User: What surface does this minibinder cover on its target, a cupin type-2 domain-containing protein?

Target: MEPVDATDLDWTGTDTDRMTFRRKKLGAAAGGDALGCSLYELAPGDSAWPYHYHAANEEALYVLAGGGRLRTANGEYAIEAGDYAAFPTGEAGGHRVVNDGDDALRYLVVSTMAEPEVVRYPDGEGVGVMVGGAPGAGERDFEAWFKKSDARSYAEATSAGSTSAETTARGERDEME

Starting binder: MSLLEIAREAVKNAPKDMSQEALEKLVKGLVEEEAGEKYSAEWIRNLVAHAKNPDYLPPHEPH

Structure prediction before any mutation:
């Protein structure tokens, strides 16, 4: 595989009132599969994704330039260039990055790319479920977000007439019903 | 002016009959001119969607 030059990639990301960051998906651009890697950049005052942890995937970050604040399951830490943090699967891997400094914060995020995935968002008691998609289709088989309060007992969830409080999509296997 | 503010102004001033695709193309041009950098179509779609509806947030996209 040939190396990629990040300057040849378009920025993607998010610019909203709640979270603002830009990123380049280096792993995908270079032909990576089981490992993801993205370059993140946060301007002063910006924050990345909400505080969350993964069930299936370990993540890590490495700070390239600038500084900021990292919230983890064990507390909040100042971070700066040269710092490495690991985020194991489960609650121990909870994290959120904020740029509370005066300069752009740039860092790499690496991750495993396993599926299916469940993401937890403890601050709002949110749950995200993500299951792959057909090659070339561009859509996931299943992707939905819930509040923890949407949970049902096994008996309720499996009885005729039960419904989830929220779903975003049906899998293809459900279309005939 | 921030990129979000640029998108908000474009949405506010857009003709009623402008297609979503045309609006996104317009916003892409304005944003890239201001920033001096290229942005993905997905980023532009999300920016325009949030500019139209402040309650819209792009979903978490794990790595």
């Amino acid at each position: 595989m040939e190396p990629v030059d990040a300057t040849d990639l378009d920025w993607t990301g998010t610019d909203t009132d709640r979270m603002t960051f830009r990123r380049k998906k280096l792993g995908a651009a270079a032909g990576g599969d089981a490992l993801g890697c993205s370059l993140y950049e946060l301007a002063p005052g910006d924050s990345a994704w909400p505080y969350h942890y993964h069930a299936a995937n370990e993540e890590a970050l490495y700070v390239l330039a600038g500084g900021g604040r990292l919230r983890t399951a064990n507390g909040e830490y100042a971070i700066e260039a040269g710092d490495y943090a690991a985020f194991p699967t489960g609650e121990a891997g909870g994290h959120r990055v904020v740029n509370d400094g005066d300069d752009a914060l740039r860092y790499l995020v690496v991750s495993t790319m396993a599926e299916p995935e469940v993401v937890r968002y403890p601050d709002g008691e949110g749950v995200g479920v993500m299951v792959g998609g057909a090659p070339g289709a561009g859509e996931r088989d299943f992707e939905a977000w819930f509040k923890k309060s949407d949970a049902r007992s096994y008996a309720e969830a499996t009885s005729a007439g039960s419904t989830s409080a929220e779903t975003t999509a049906r899998g293809e296997r459900d279309e005939m019903e | 002016m921030s990129l979000l503010e640029i998108a908000r102004e474009a949405v506010k001033n857009a003709p009623k009959d402008m297609s979503q695709e045309a609006l996104e193309k317009l916003v892409k041009g304005l944003v890239e001119e201001e920033a001096g950098e290229k942005y993905s179509a997905e980023w532009i779609r999300n920016l325009v969607a949030h500019a139209k509806n402040p309650d819209y947030l792009p979903p978490h996209e794990p790595h």

Model: It covers the target's loop from D10 to M19 and reaches across strands bearing R22, R23, K25 and Y40. The binder's helices and middle loop meet the target loop, while its tail lies among the strands. All structures and binding outcomes here are computed, not measured.

User: What does P58L do in the binder's tail?

Model: Predicted binding is much weaker. Proline packs against the target's T14, whereas the leucine variant has no reliable placement. The rigid ring may hold the tail in shape.

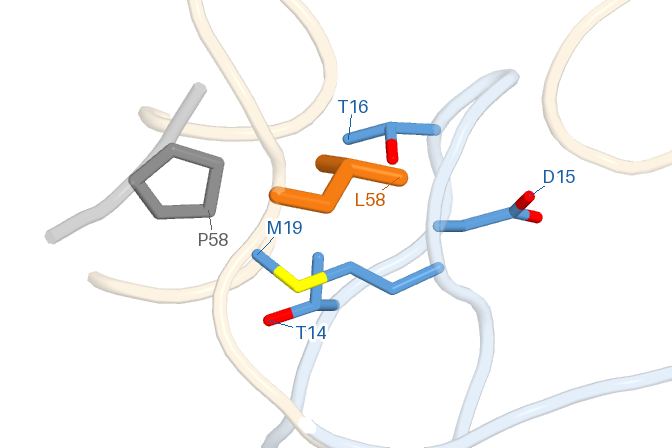
P58L, overlaid on the earlier pose near target T14, D15, T16 and M19, with the old side chain gray, the new orange and target residues blue. Each close-up shows one of several predicted models, with close polar atoms joined by dashes; the text counts only contacts that most of the models share.

User: And A35S, in helix 2?

Model: Computed binding is essentially unchanged. Neither residue keeps a steady contact with the target, and alanine stays.

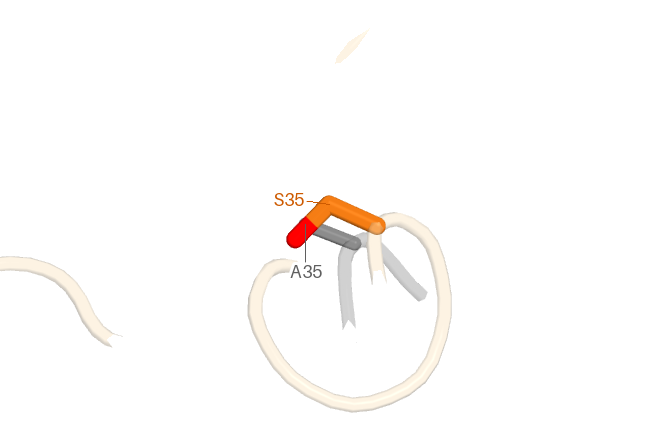
A35S, with no target residue close enough to draw.

User: What about E37Q, in the middle loop?

Model: Predicted affinity falls. Glutamine still packs against and hydrogen-bonds to the target's W11, but the salt bridge to its R22 becomes a neutral hydrogen bond. The negative charge probably matters.

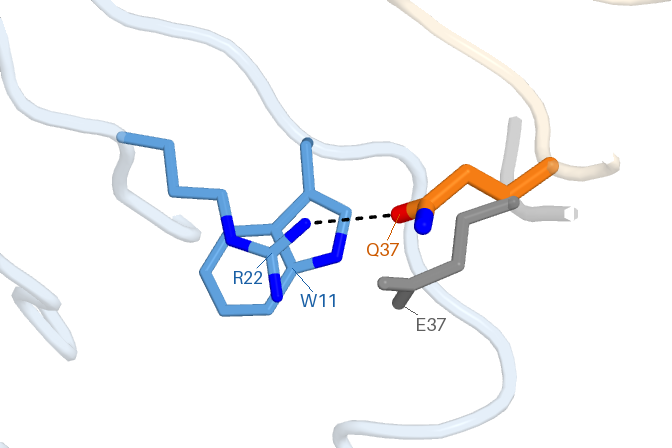
E37Q beside target W11 and R22.

User: How do K38H and E61K fare together?

Model: The calculation disfavors them. Histidine keeps the backbone bond to the target's W11 but loses the packing on D10. In the tail, lysine trades salt bridges with the target's R23 and K25 for one with E143, and leaves W49. Reversing the charge beside two basic residues looks costly, though neither edit is tested alone.

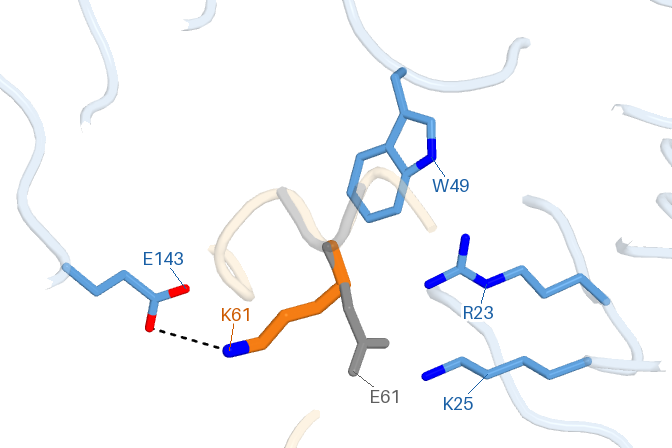
E61K with target R23, K25, W49 and E143.

User: And L4F with L57A?

Model: Computed binding goes down sharply. Both leucines, in helix 1 and the tail, rest on the target's T16, and L57 also meets its R18. The variant finds no dependable pose, so added bulk at 4 and lost bulk at 57 both remain suspects.

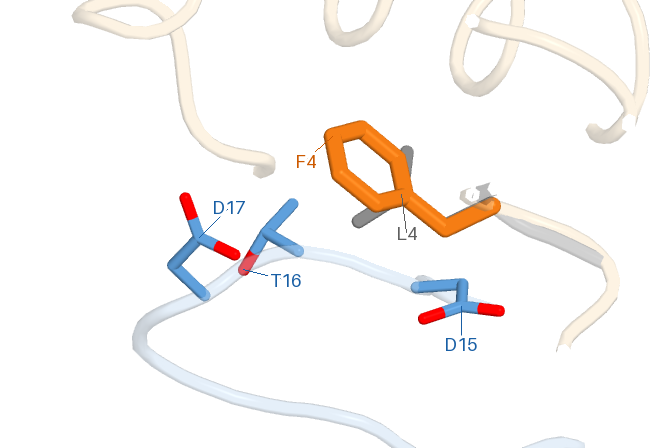
L4F, overlaid on the earlier pose near target D15, T16 and D17.

User: What happens with W43Y, in helix 3?

Model: Predicted binding is stronger, and this becomes the working design. Tyrosine preserves tryptophan's packing on the target's T12, G13 and D15 and adds a hydrogen bond to D15. A smaller ring with a polar tip may suit this polar loop.

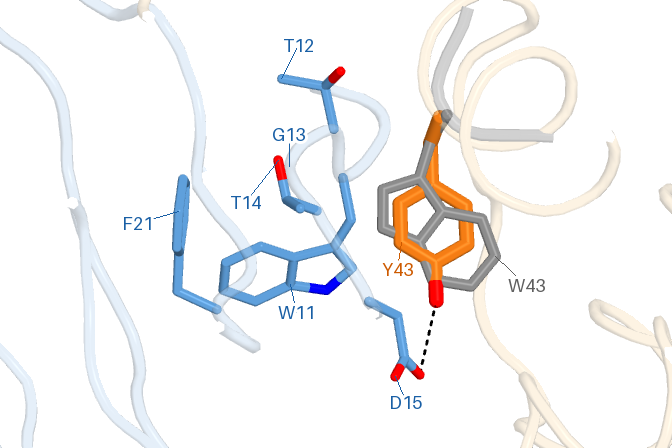
W43Y against target W11 through D15 and F21.

User: What about adding L4V and L47M?

Model: The modelled interface deteriorates. The shorter valine keeps the target's D15 but loses T16, and methionine in helix 3 gives up leucine's steady packing on D15. Binder Y43 also leaves D15, and binder R8 loses its salt bridge to the target's D17. New backbone contacts nearby apparently cannot compensate, and the blame cannot be divided between the edits.

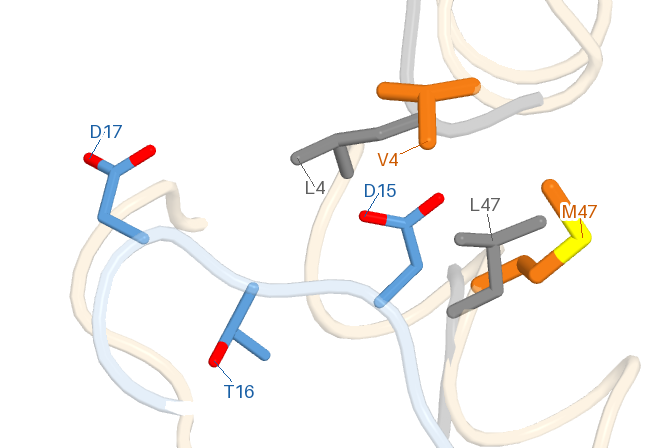
L4V and L47M near target D15, T16 and D17.

User: And Y43K?

Model: Predicted affinity falls steeply, with no trustworthy pose left. Lysine could in principle pair with the target's D15, but it lacks the flat ring that both tyrosine and tryptophan lay over T12 and G13.

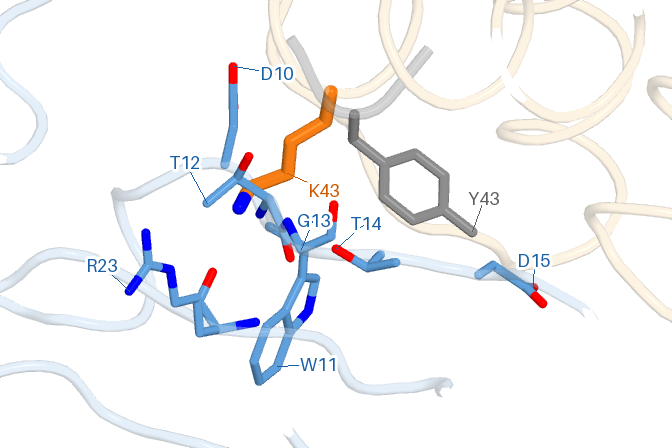
Y43K, overlaid on the earlier pose near target D10 through D15 and R23.

User: How does Y39K do, in the middle loop?

Model: It is strongly disfavored by the calculation. Tyrosine packs on the target's W11 and hydrogen-bonds to R22, while lysine only grazes W11. Neighboring binder K38 loses its backbone bond to W11 too, suggesting that the ring steadies this loop.

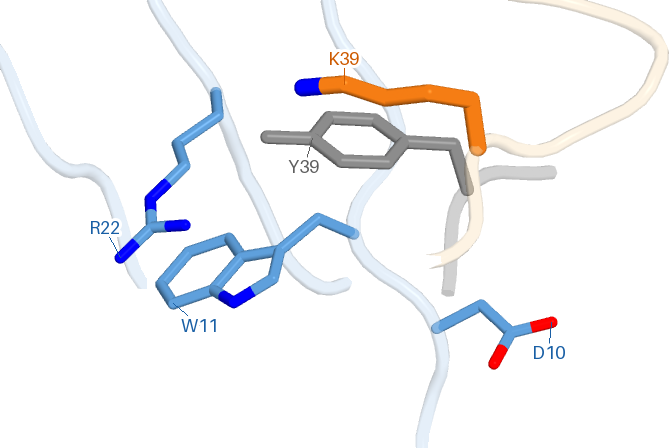
Y39K near target D10, W11 and R22.

User: And Y39R?

Model: Computed binding goes down, though less than with lysine. Arginine loses tyrosine's contacts and puts a positive charge beside the target's R22, and binder K38's backbone bond again disappears. Both results point to a neutral aromatic here.

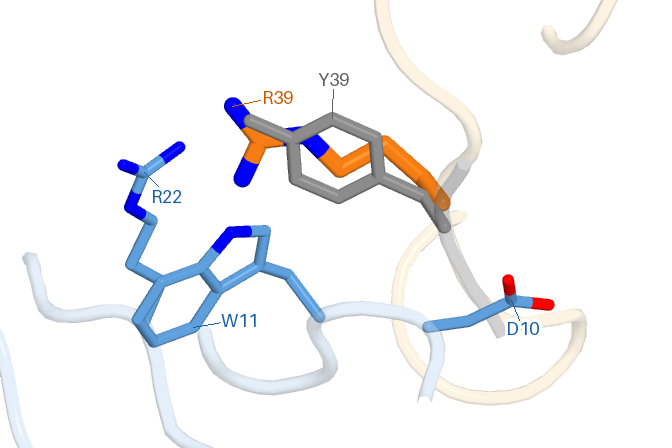
Y39R near target D10, W11 and R22.

User: What does K38R do next door?

Model: Predicted affinity holds about level. Arginine keeps lysine's contacts, adding a salt bridge to the target's D10 and a hydrogen bond to the backbone of D8. The contacts do not explain the lack of gain, and lysine stays.

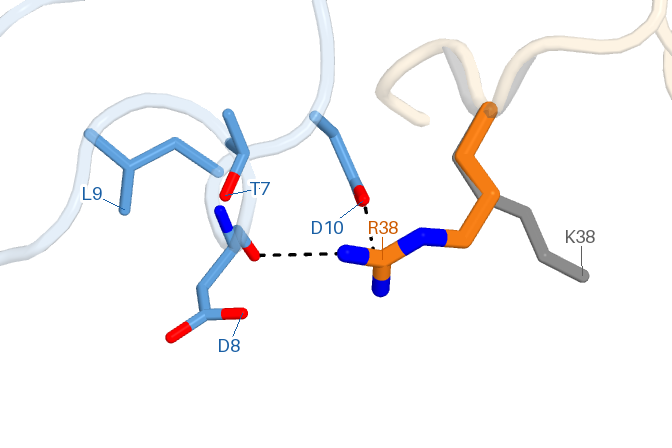
K38R alongside target T7, D8, L9 and D10.

User: What about L47K?

Model: Predicted binding is far weaker, and the variant cannot be placed with confidence. Leucine packs against the target's D15, so this position seems to need a nonpolar shape despite the nearby acid.

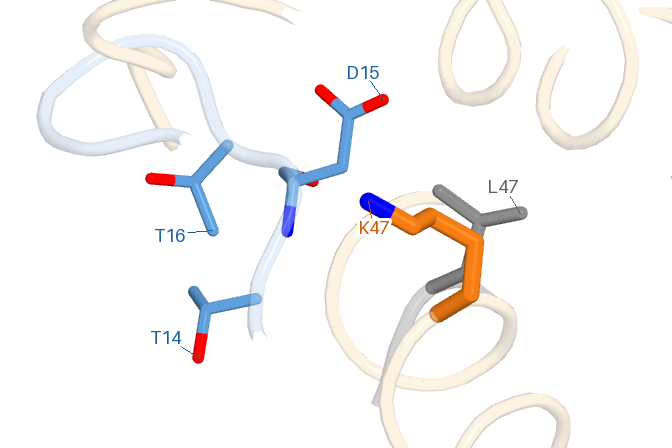
L47K, overlaid on the earlier pose near target T14, D15 and T16.

User: And R8Y with E42D?

Model: The calculation shows no clear preference, so neither is kept. In helix 1, tyrosine replaces the salt bridge to the target's D17 with a hydrogen bond. Position 42 in helix 3 only brushes the target with either acid.

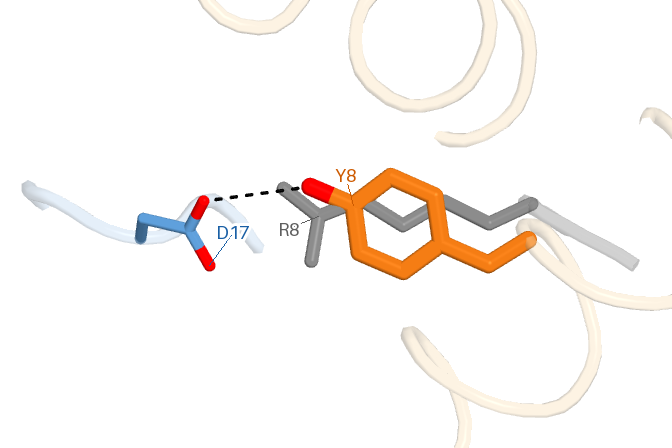
R8Y beside target D17.

User: What does H63N do at the tail's end?

Model: The modelled interface improves, and the edit joins Y43 in the working design. Asparagine retains hydrogen bonds to the target's S38, Y40 and E59 and adds one to R23, while packing shifts from E59 and S111 to S38. A compact amide, able to donate and accept hydrogen bonds, plausibly fits this polar pocket better.

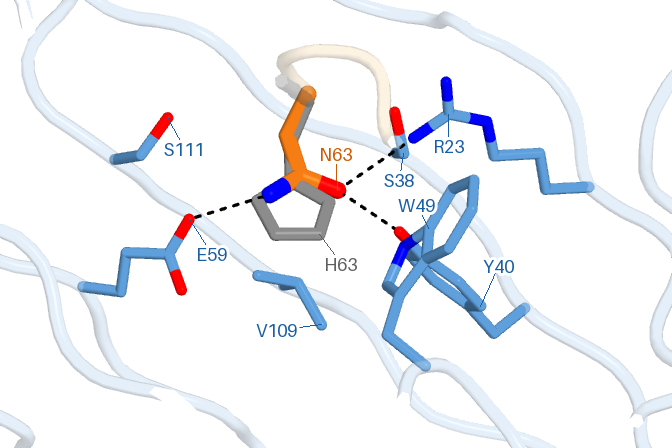
H63N among target R23, S38, Y40, W49, E59, V109 and S111.

User: How about H60Q with P62I?

Model: Computed binding barely moves, and both are left out. Glutamine still packs among the target's W49, H52 and Y121, switching its hydrogen bond from Y121 to H52. Isoleucine touches more surface around the target's M113, but proline's backbone bond to R23 goes, as do binder N63's bonds to R23 and Y40. Gains and losses may cancel.

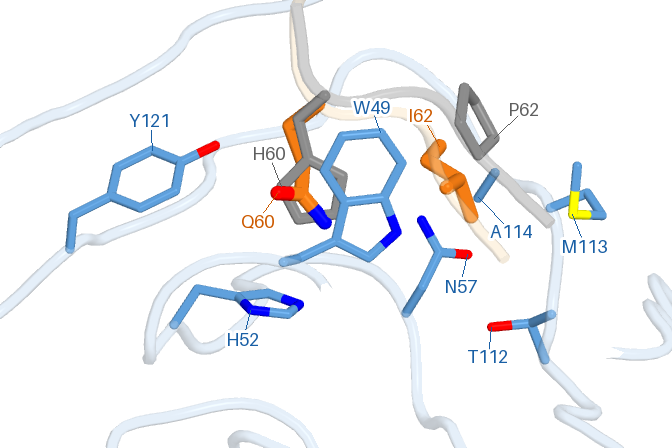
H60Q and P62I near target W49, H52, N57, T112, M113, A114 and Y121.

User: And L3M with L47I?

Model: Predicted affinity rises, and both enter the working design. In helix 1, position 3 goes from grazing the target's D15 to hydrogen-bonding it through the backbone, as binder L4 now does too. Isoleucine keeps leucine's packing on D15. Binder Y43 loses its D15 contacts, so that hydrogen bond appears dispensable. Helix 1 may sit more snugly, but neither edit can be credited alone.

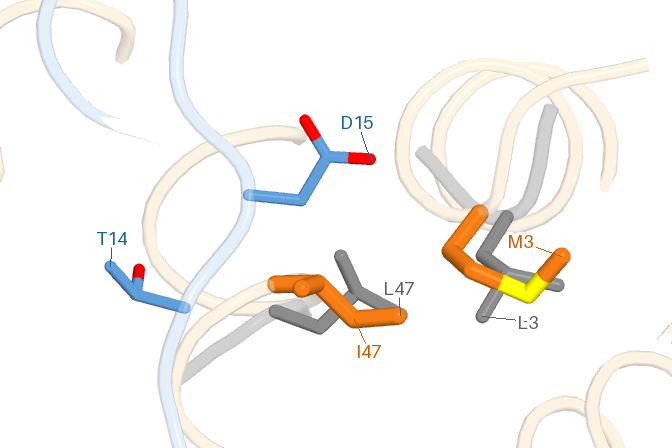
L3M and L47I near target T14 and D15.

User: What does A35S do on this background?

Model: Predicted binding again stays about the same. Neither side chain steadily touches the target, and alanine remains.

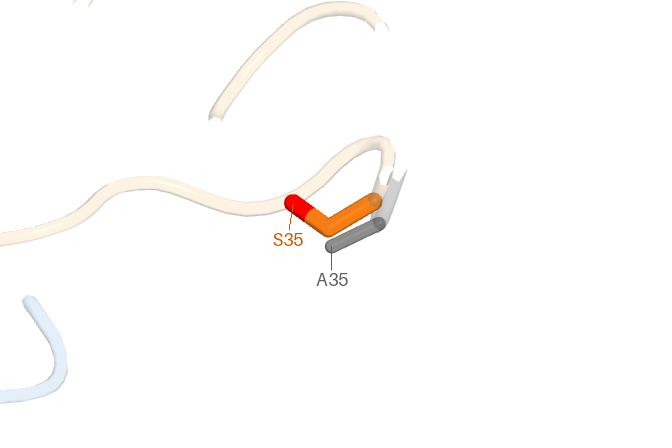
A35S, with no target residue within drawing range.

User: Which design comes out best overall?

Model: The one carrying L3M, W43Y, L47I and H63N. Its modelled interface is confident, and its predicted binding is much stronger than the starting binder's.

Final binder: MSMLEIAREAVKNAPKDMSQEALEKLVKGLVEEEAGEKYSAEYIRNIVAHAKNPDYLPPHEPN

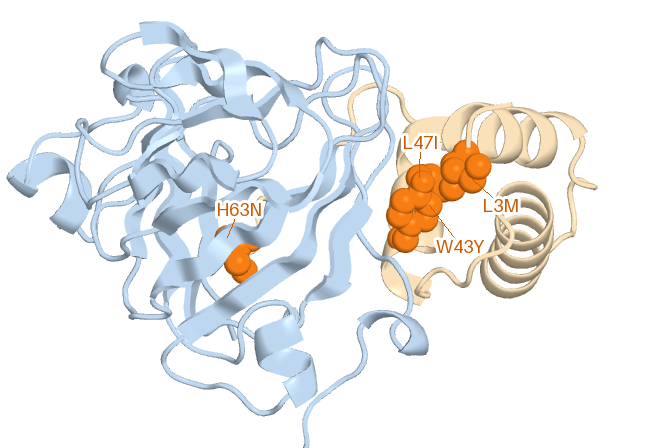
The final complex, with the target pale blue, the binder pale orange and side chains changed from the start as orange spheres.

User: So what does this target want from a binder?

Model: The predictions favor close packing along the target's W11 to T16. On the binder, that means aromatics at 39 and 43, preferably tyrosine, a branched nonpolar residue at 47, and proline at 58. Leucines at 4 and 57 and methionine at 3 are supported only by paired edits. Backbone bonds from binder 38 and 40 hold the target's W11.

Along the strands, the calculation favors an acid at binder 37 for the target's R22, probably another at 61 for R23 and K25, and a small amide at 63. Binder positions 8, 35, 42, 60 and 62 appear tolerant of the edits tried, as does 38 of arginine.

It disfavors positive charge at 39, lysine at 43 or 47, and leucine at 58. Extra contacts alone do not ensure stronger predicted binding.